The target is a DUF4258 domain-containing protein from Rubrobacter taiwanensis.

Target sequence: MCYTMGMEIDFTIHAAQRMERRDVSEEVILDTILFPDQVEPHPERGVVHYLKAMRFREGRNIRAGRVLRVVVNEEAAPRRVVSLYPDRRVRV

Starting minibinder sequence: MKIALTFAQAEKRIVNAVLRESLSEKEYDRLWDALPDNIGKPGYFIFDEDTNELYFIPASAAQLQ

Predicted complex (target, then binder):
Amino acid sequence: MCYTMGMEIDFTIHAAQRMERRDVSEEVILDTILFPDQVEPHPERGVVHYLKAMRFREGRNIRAGRVLRVVVNEEAAPRRVVSLYPDRRVRV
Amino acid sequence: MKIALTFAQAEKRIVNAVLRESLSEKEYDRLWDALPDNIGKPGYFIFDEDTNELYFIPASAAQLQ
């Protein structure tokens, strides 16, 4: 019936600033976390990277066909988005 | 003091600073931009502990002695 873990995801001040400057919406970030193309755990860095190829241009610096990389700290609850950026090393 | 870091070491250091919210917004922005600007490039980073600045040294320019 109604098991919904409201997956609360918080945004650090730094992540929020980058989203505003790059004109990348919260919806895009959450979509990348929920429906990624690739997940890279980096426990030695304290984060997980979520990667998604963008179908459309997303903000100023994430062209269609490029990979968005969202960096999330998952060591404690709630999970916190630390940063986001295009990743030129990963190709669709 | 200046410290040589790999990309992973640089990222870990900046992630920890972001989570602690220990720096001004300008300082966070300067530190983090160095990572995506140099993603995938061979080389290493120099972190200046006195200024909280991060610089990338590409392998083609590096002079190891």

All structures and changes in binding described here are computational predictions, not experimental observations.

The first variant has methionine in place of Glu21, in a binder loop. The starting design cannot be placed reliably on the target, so the contacts of its residues are unknown. The variant ranks worse and is dropped. Its own placement is also uncertain, leaving no structural explanation.

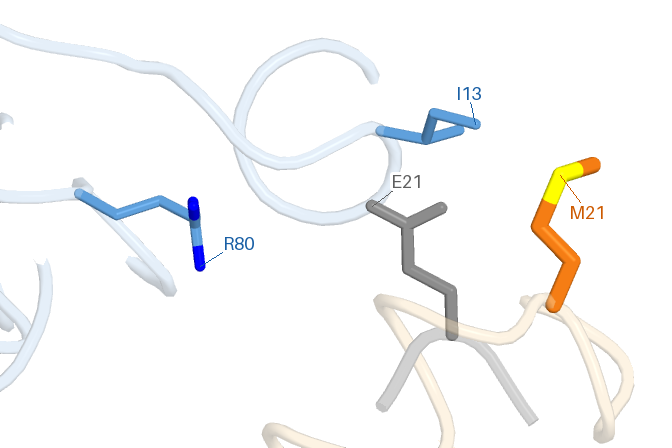
Methionine (orange) in place of binder Glu21 (gray), with target Ile13 and Arg80 in blue. Each close-up shows one of several predicted models, with close polar atoms joined by dashes; a bond that most other predictions lack is treated as absent in the text.

With alanine in place of Asp29, in the binder's second helix, computed binding goes down. No dependable pose emerges, and the starting design remains the parent, the best design so far.

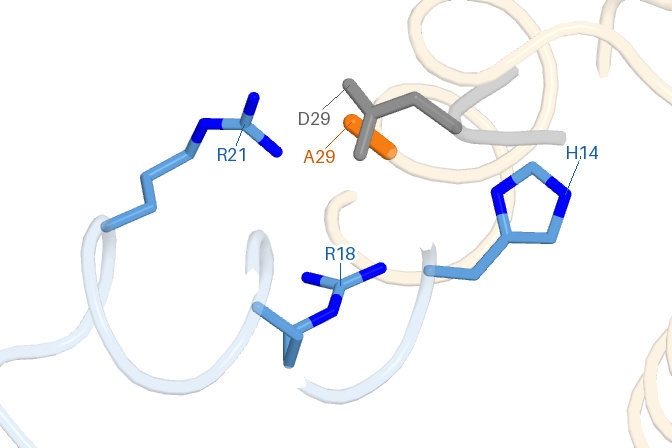
Alanine in place of Asp29, with target His14, Arg18 and Arg21.

Glutamate in place of Asn38, at the end of the same helix, is predicted to be harmful and is discarded. The complex is again too uncertain to show why.

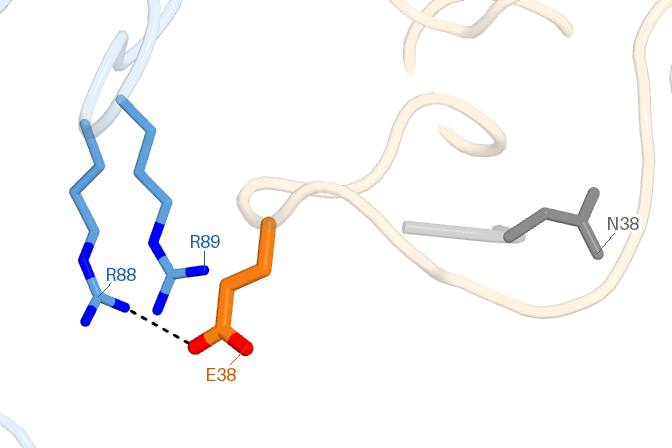
Glutamate in place of Asn38, with target Arg88 and Arg89 and the parent superimposed on the variant's pose.

Threonine in place of Pro36, also in the second helix, is predicted to improve binding greatly, and this variant becomes the parent. The binder now adopts a well-defined pose, with Thr36 against target Tyr85. Removing proline restores a backbone amide hydrogen, which may steady the helix that faces the target.

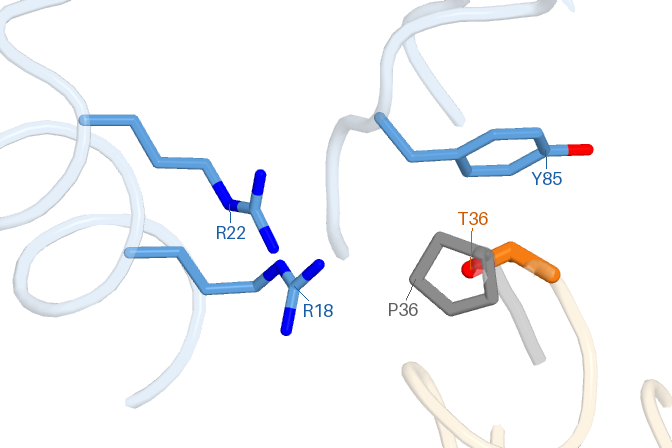
Threonine in place of Pro36, with target Arg18, Arg22 and Tyr85.

The next variant has tyrosine in place of Glu11, a first-helix residue that forms a salt bridge with target Arg45 and a hydrogen bond to target His49. The replacement is predicted to be harmless but brings no gain and is not kept. Tyrosine retains the hydrogen bond and still lies against Arg45. Shifts elsewhere, including a new salt bridge from binder Lys12 to target Glu75, may offset the lost charge pair.

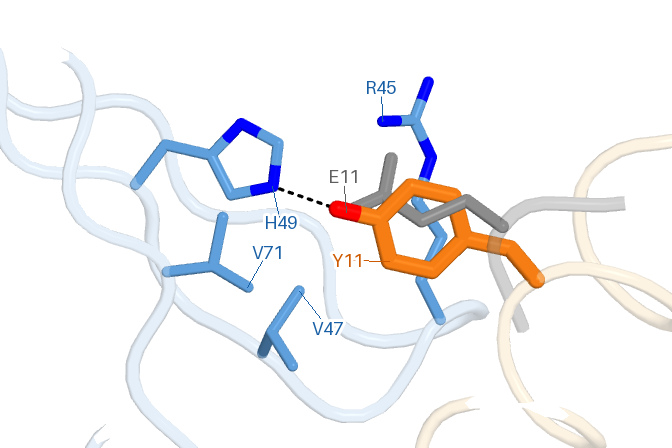
Tyrosine in place of Glu11, with target Arg45, Val47, His49 and Val71.

Three second-helix replacements come together: glutamine in place of Tyr28, glutamine in place of Trp32 and isoleucine in place of Thr36. In the parent, Tyr28 touches target His14, Trp32 hydrogen-bonds to that histidine and contacts target Val71 and Ser83, and Thr36 meets target Tyr85. The variant ranks far worse and has no reliable pose. Losing two aromatic side chains is a plausible cause, although no replacement can be blamed individually.

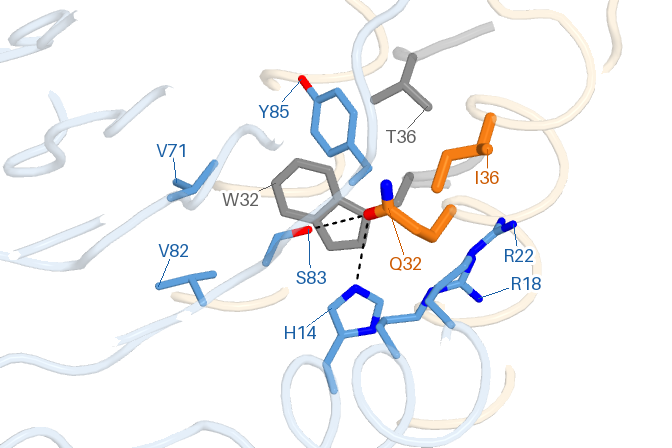
Glutamine in place of Trp32 and isoleucine in place of Thr36, with target residues including His14, Val71, Ser83 and Tyr85.

Glutamate in place of Ile39 alters a loop residue that rests on target Tyr85 and Arg89. The change is computed to be favorable and is carried forward. Glutamate hydrogen-bonds to Tyr85 and makes a salt bridge and a backbone hydrogen bond with Arg89, while binder Phe7 gains contact with target Arg45. These gains probably outweigh repulsion from nearby target Asp87.

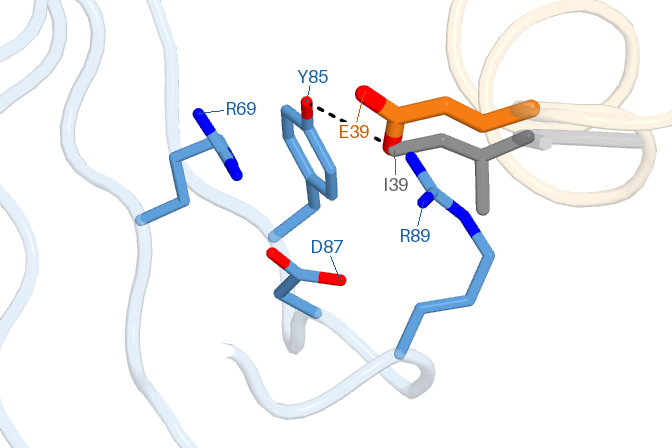
Glutamate in place of Ile39, with target Arg69, Tyr85, Asp87 and Arg89.

Histidine in place of Thr36, the neighbor of target Tyr85, is predicted to impair binding severely. Histidine still touches Tyr85, but binder Leu19 loses contact with target Arg80, and binder Trp32 with target Val71. The larger side chain may disturb how the whole binder sits, and threonine stays.

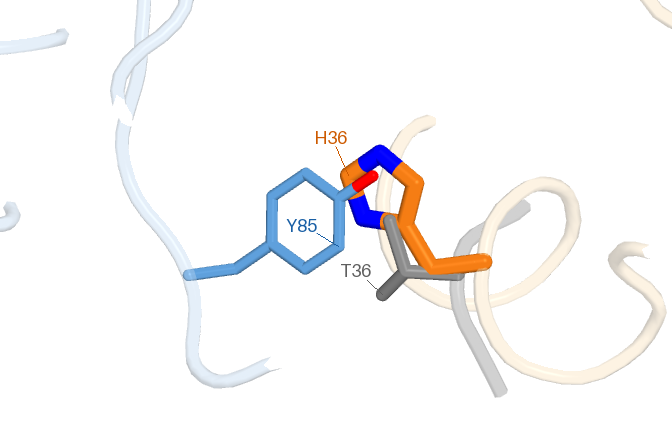
Histidine in place of Thr36, with target Tyr85.

Another variant combines isoleucine in place of Val18, threonine in place of Ser22 and leucine in place of Glu25. Val18, in the first helix, touches target Thr12, His14 and Val82, while Ser22, in a loop, has no lasting partner. Glu25, in the second helix, contacts target Gln17, hydrogen-bonds to His14 and pairs with Arg21. The variant ranks better and becomes the parent.

Ile18 keeps the same partners, Thr22 remains free, and Leu25 lies against target Ile13 and Gln17. Binder Trp32 moves its hydrogen bond from target His14 to Ser83, and binder Leu19 gains a backbone hydrogen bond to target Arg80. Better nonpolar packing may be responsible, but the three contributions cannot be separated.

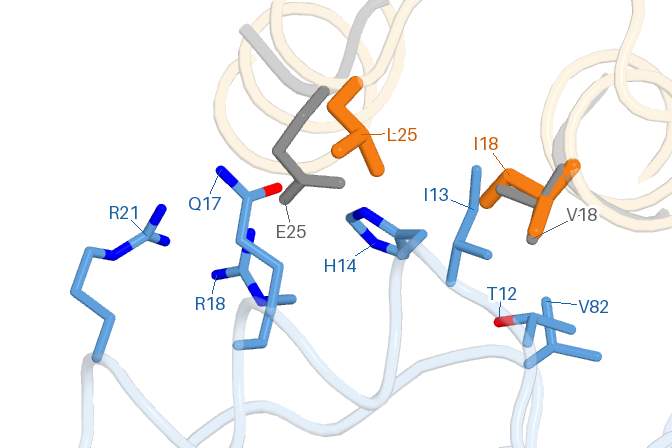
Leucine in place of Glu25 and isoleucine in place of Val18, with target residues including Ile13, His14, Gln17 and Val82.

The first helix then receives methionine in place of Ala8, aspartate in place of Lys12 and phenylalanine in place of Ile18. Ala8 and Lys12 both touch target Arg45, and Ile18 sits on target Thr12, His14 and Val82. Computed binding goes down sharply, and the pose becomes uncertain. Crowding by either larger side chain, or the charge reversal, could contribute.

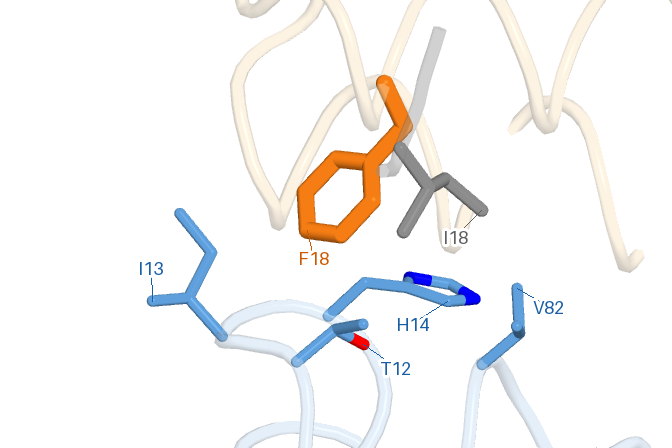
Phenylalanine in place of Ile18, superimposed on the parent's pose, with target Thr12, Ile13, His14 and Val82.

Arginine in place of Glu53 changes a third-strand residue with no persistent target contact. Computed binding is essentially unchanged, and the parent stands. Arginine finds no partner either, which probably explains why the opposite charge is tolerated.

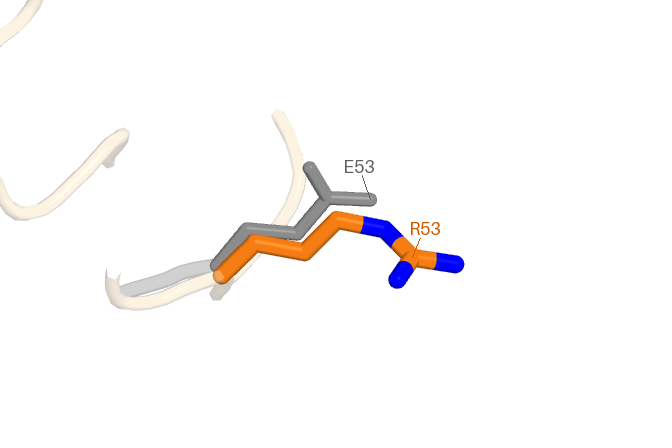
Arginine in place of Glu53, with no target residue near enough to draw.

The following variant has arginine in place of Ala8, asparagine in place of Leu25 and glutamate in place of Gly40. Ala8 adjoins target Arg45, Leu25 covers target Ile13 and Gln17, and Gly40, in a loop, makes no consistent contact. The combination is computed to be highly unfavorable and cannot be placed with confidence. Repulsion from Arg45, lost nonpolar packing and a stiffer loop are all possible causes.

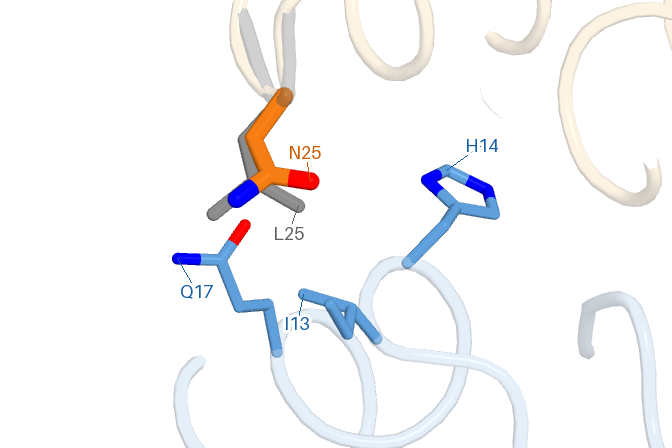
Asparagine in place of Leu25, with target Ile13, His14 and Gln17.

Proline in place of Thr36 restores the starting residue beside target Tyr85. This variant ranks far worse. Proline still meets Tyr85 and even adds a backbone hydrogen bond to target Arg89, so the contacts do not explain the result. Proline's poor fit in a helix is again a likely reason.

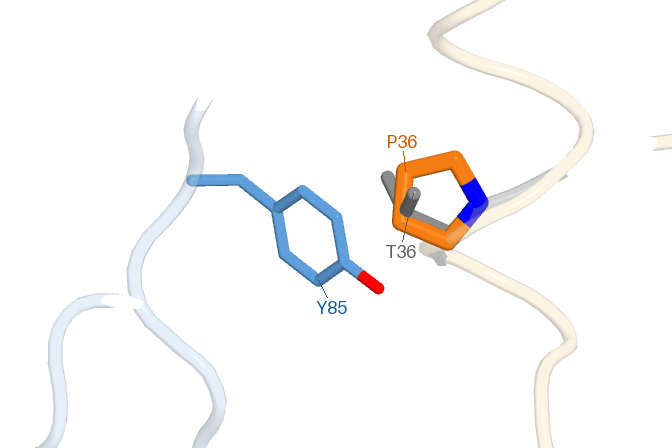
Proline in place of Thr36, with target Tyr85.

Serine in place of Ile18, which lies on target Thr12, His14 and Val82, is predicted to be very harmful. Serine only grazes Val82, binder Val15 loses that same partner, and binder Trp32 loses its contact with target His14 and its hydrogen bond to Ser83. A small polar side chain apparently cannot fill this patch or support the neighboring contacts.

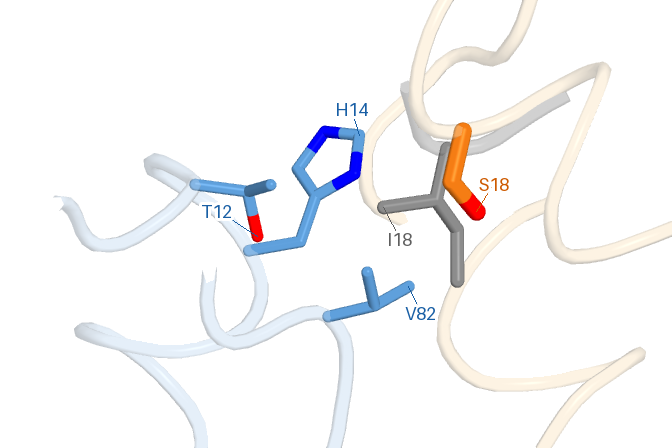
Serine in place of Ile18, with target Thr12, His14 and Val82.

Next comes proline in place of Glu39, which in the current parent hydrogen-bonds to target Tyr85 and lies near Asp87, without the earlier bridge to Arg89. Computed binding goes down steeply. Proline only brushes target Asp87 and Arg89, so the missing hydrogen bond may matter, as may a constrained loop.

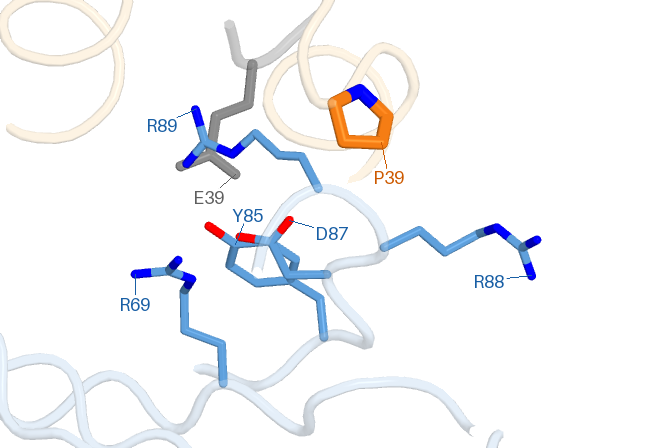
Proline in place of Glu39, with target residues including Tyr85, Asp87 and Arg89.

Serine in place of Asp29 changes a residue that forms salt bridges with target Arg18 and Arg21. The variant ranks about the same and is not adopted. Serine makes only glancing contact with these arginines and with target His14 and Gln17. The bridges seem to add little net benefit, perhaps because water competes for the charges.

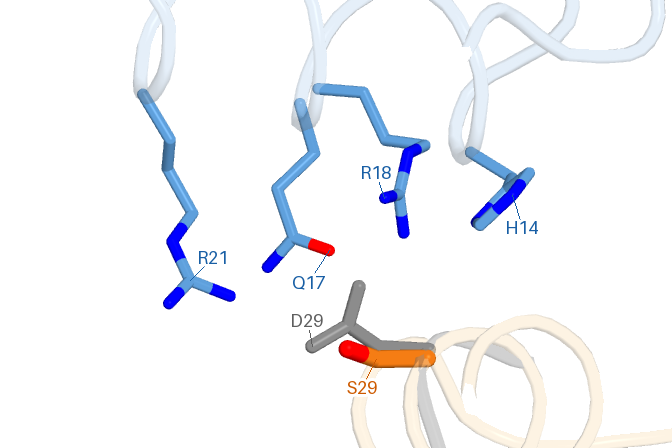
Serine in place of Asp29, with target His14, Gln17, Arg18 and Arg21.

Tyrosine in place of Asp29, facing the same two arginines, is predicted to impair binding greatly, and no trustworthy pose remains. Because serine is tolerated, bulk is a likelier cause than lost charge. Alanine's earlier result suggests that polarity also matters, although it comes from a parent with an uncertain pose.

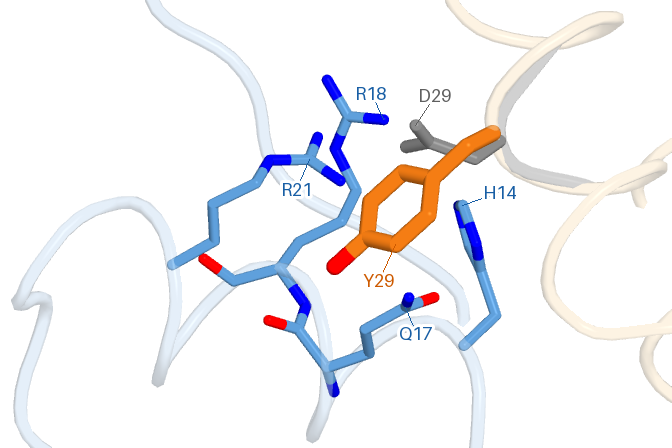
Tyrosine in place of Asp29, superimposed on the parent's pose, with target His14, Gln17, Arg18 and Arg21.

The best design overall carries Ile18, Thr22, Leu25, Thr36 and Glu39 as its replacements. It ranks far better than the start and has a confidently predicted interface.

Final sequence: MKIALTFAQAEKRIVNAILRETLSLKEYDRLWDALTDNEGKPGYFIFDEDTNELYFIPASAAQLQ

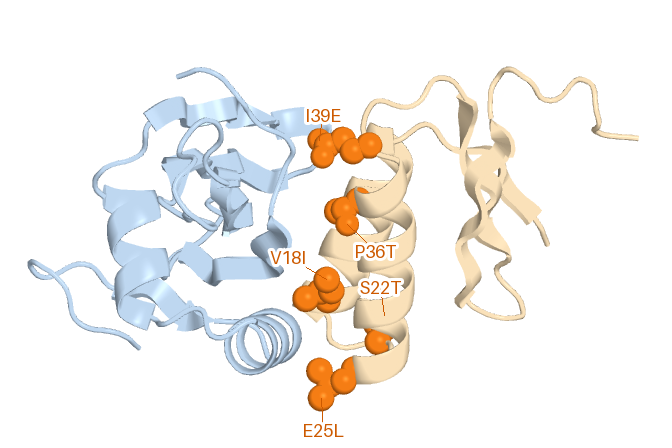
The final complex, with the target in pale blue, the binder in pale orange and side chains that differ from the start as orange spheres.

Against this target, the predictions favor two helices presenting nonpolar and aromatic side chains. On the first, Val15, Ile18 and Leu19 gather around target Val82, and position 18 does well with a branched hydrophobic residue and poorly with serine. Binder Phe7, Ala8, Glu11 and Lys12 surround target Arg45, with either glutamate or tyrosine at position 11 reaching target His49. On the second helix, Leu25 covers target Ile13, while Tyr28 and Trp32 meet target His14, although these three binder positions are tested only in combinations.

Beside target Tyr85, the predictions favor threonine at binder position 36 and a hydrogen-bonding glutamate at 39. Opposite target Arg18 and Arg21, they favor a small polar residue at 29, which need not be charged. They argue against proline at 36 or 39, and against bulky rings such as histidine at 36 or tyrosine at 29.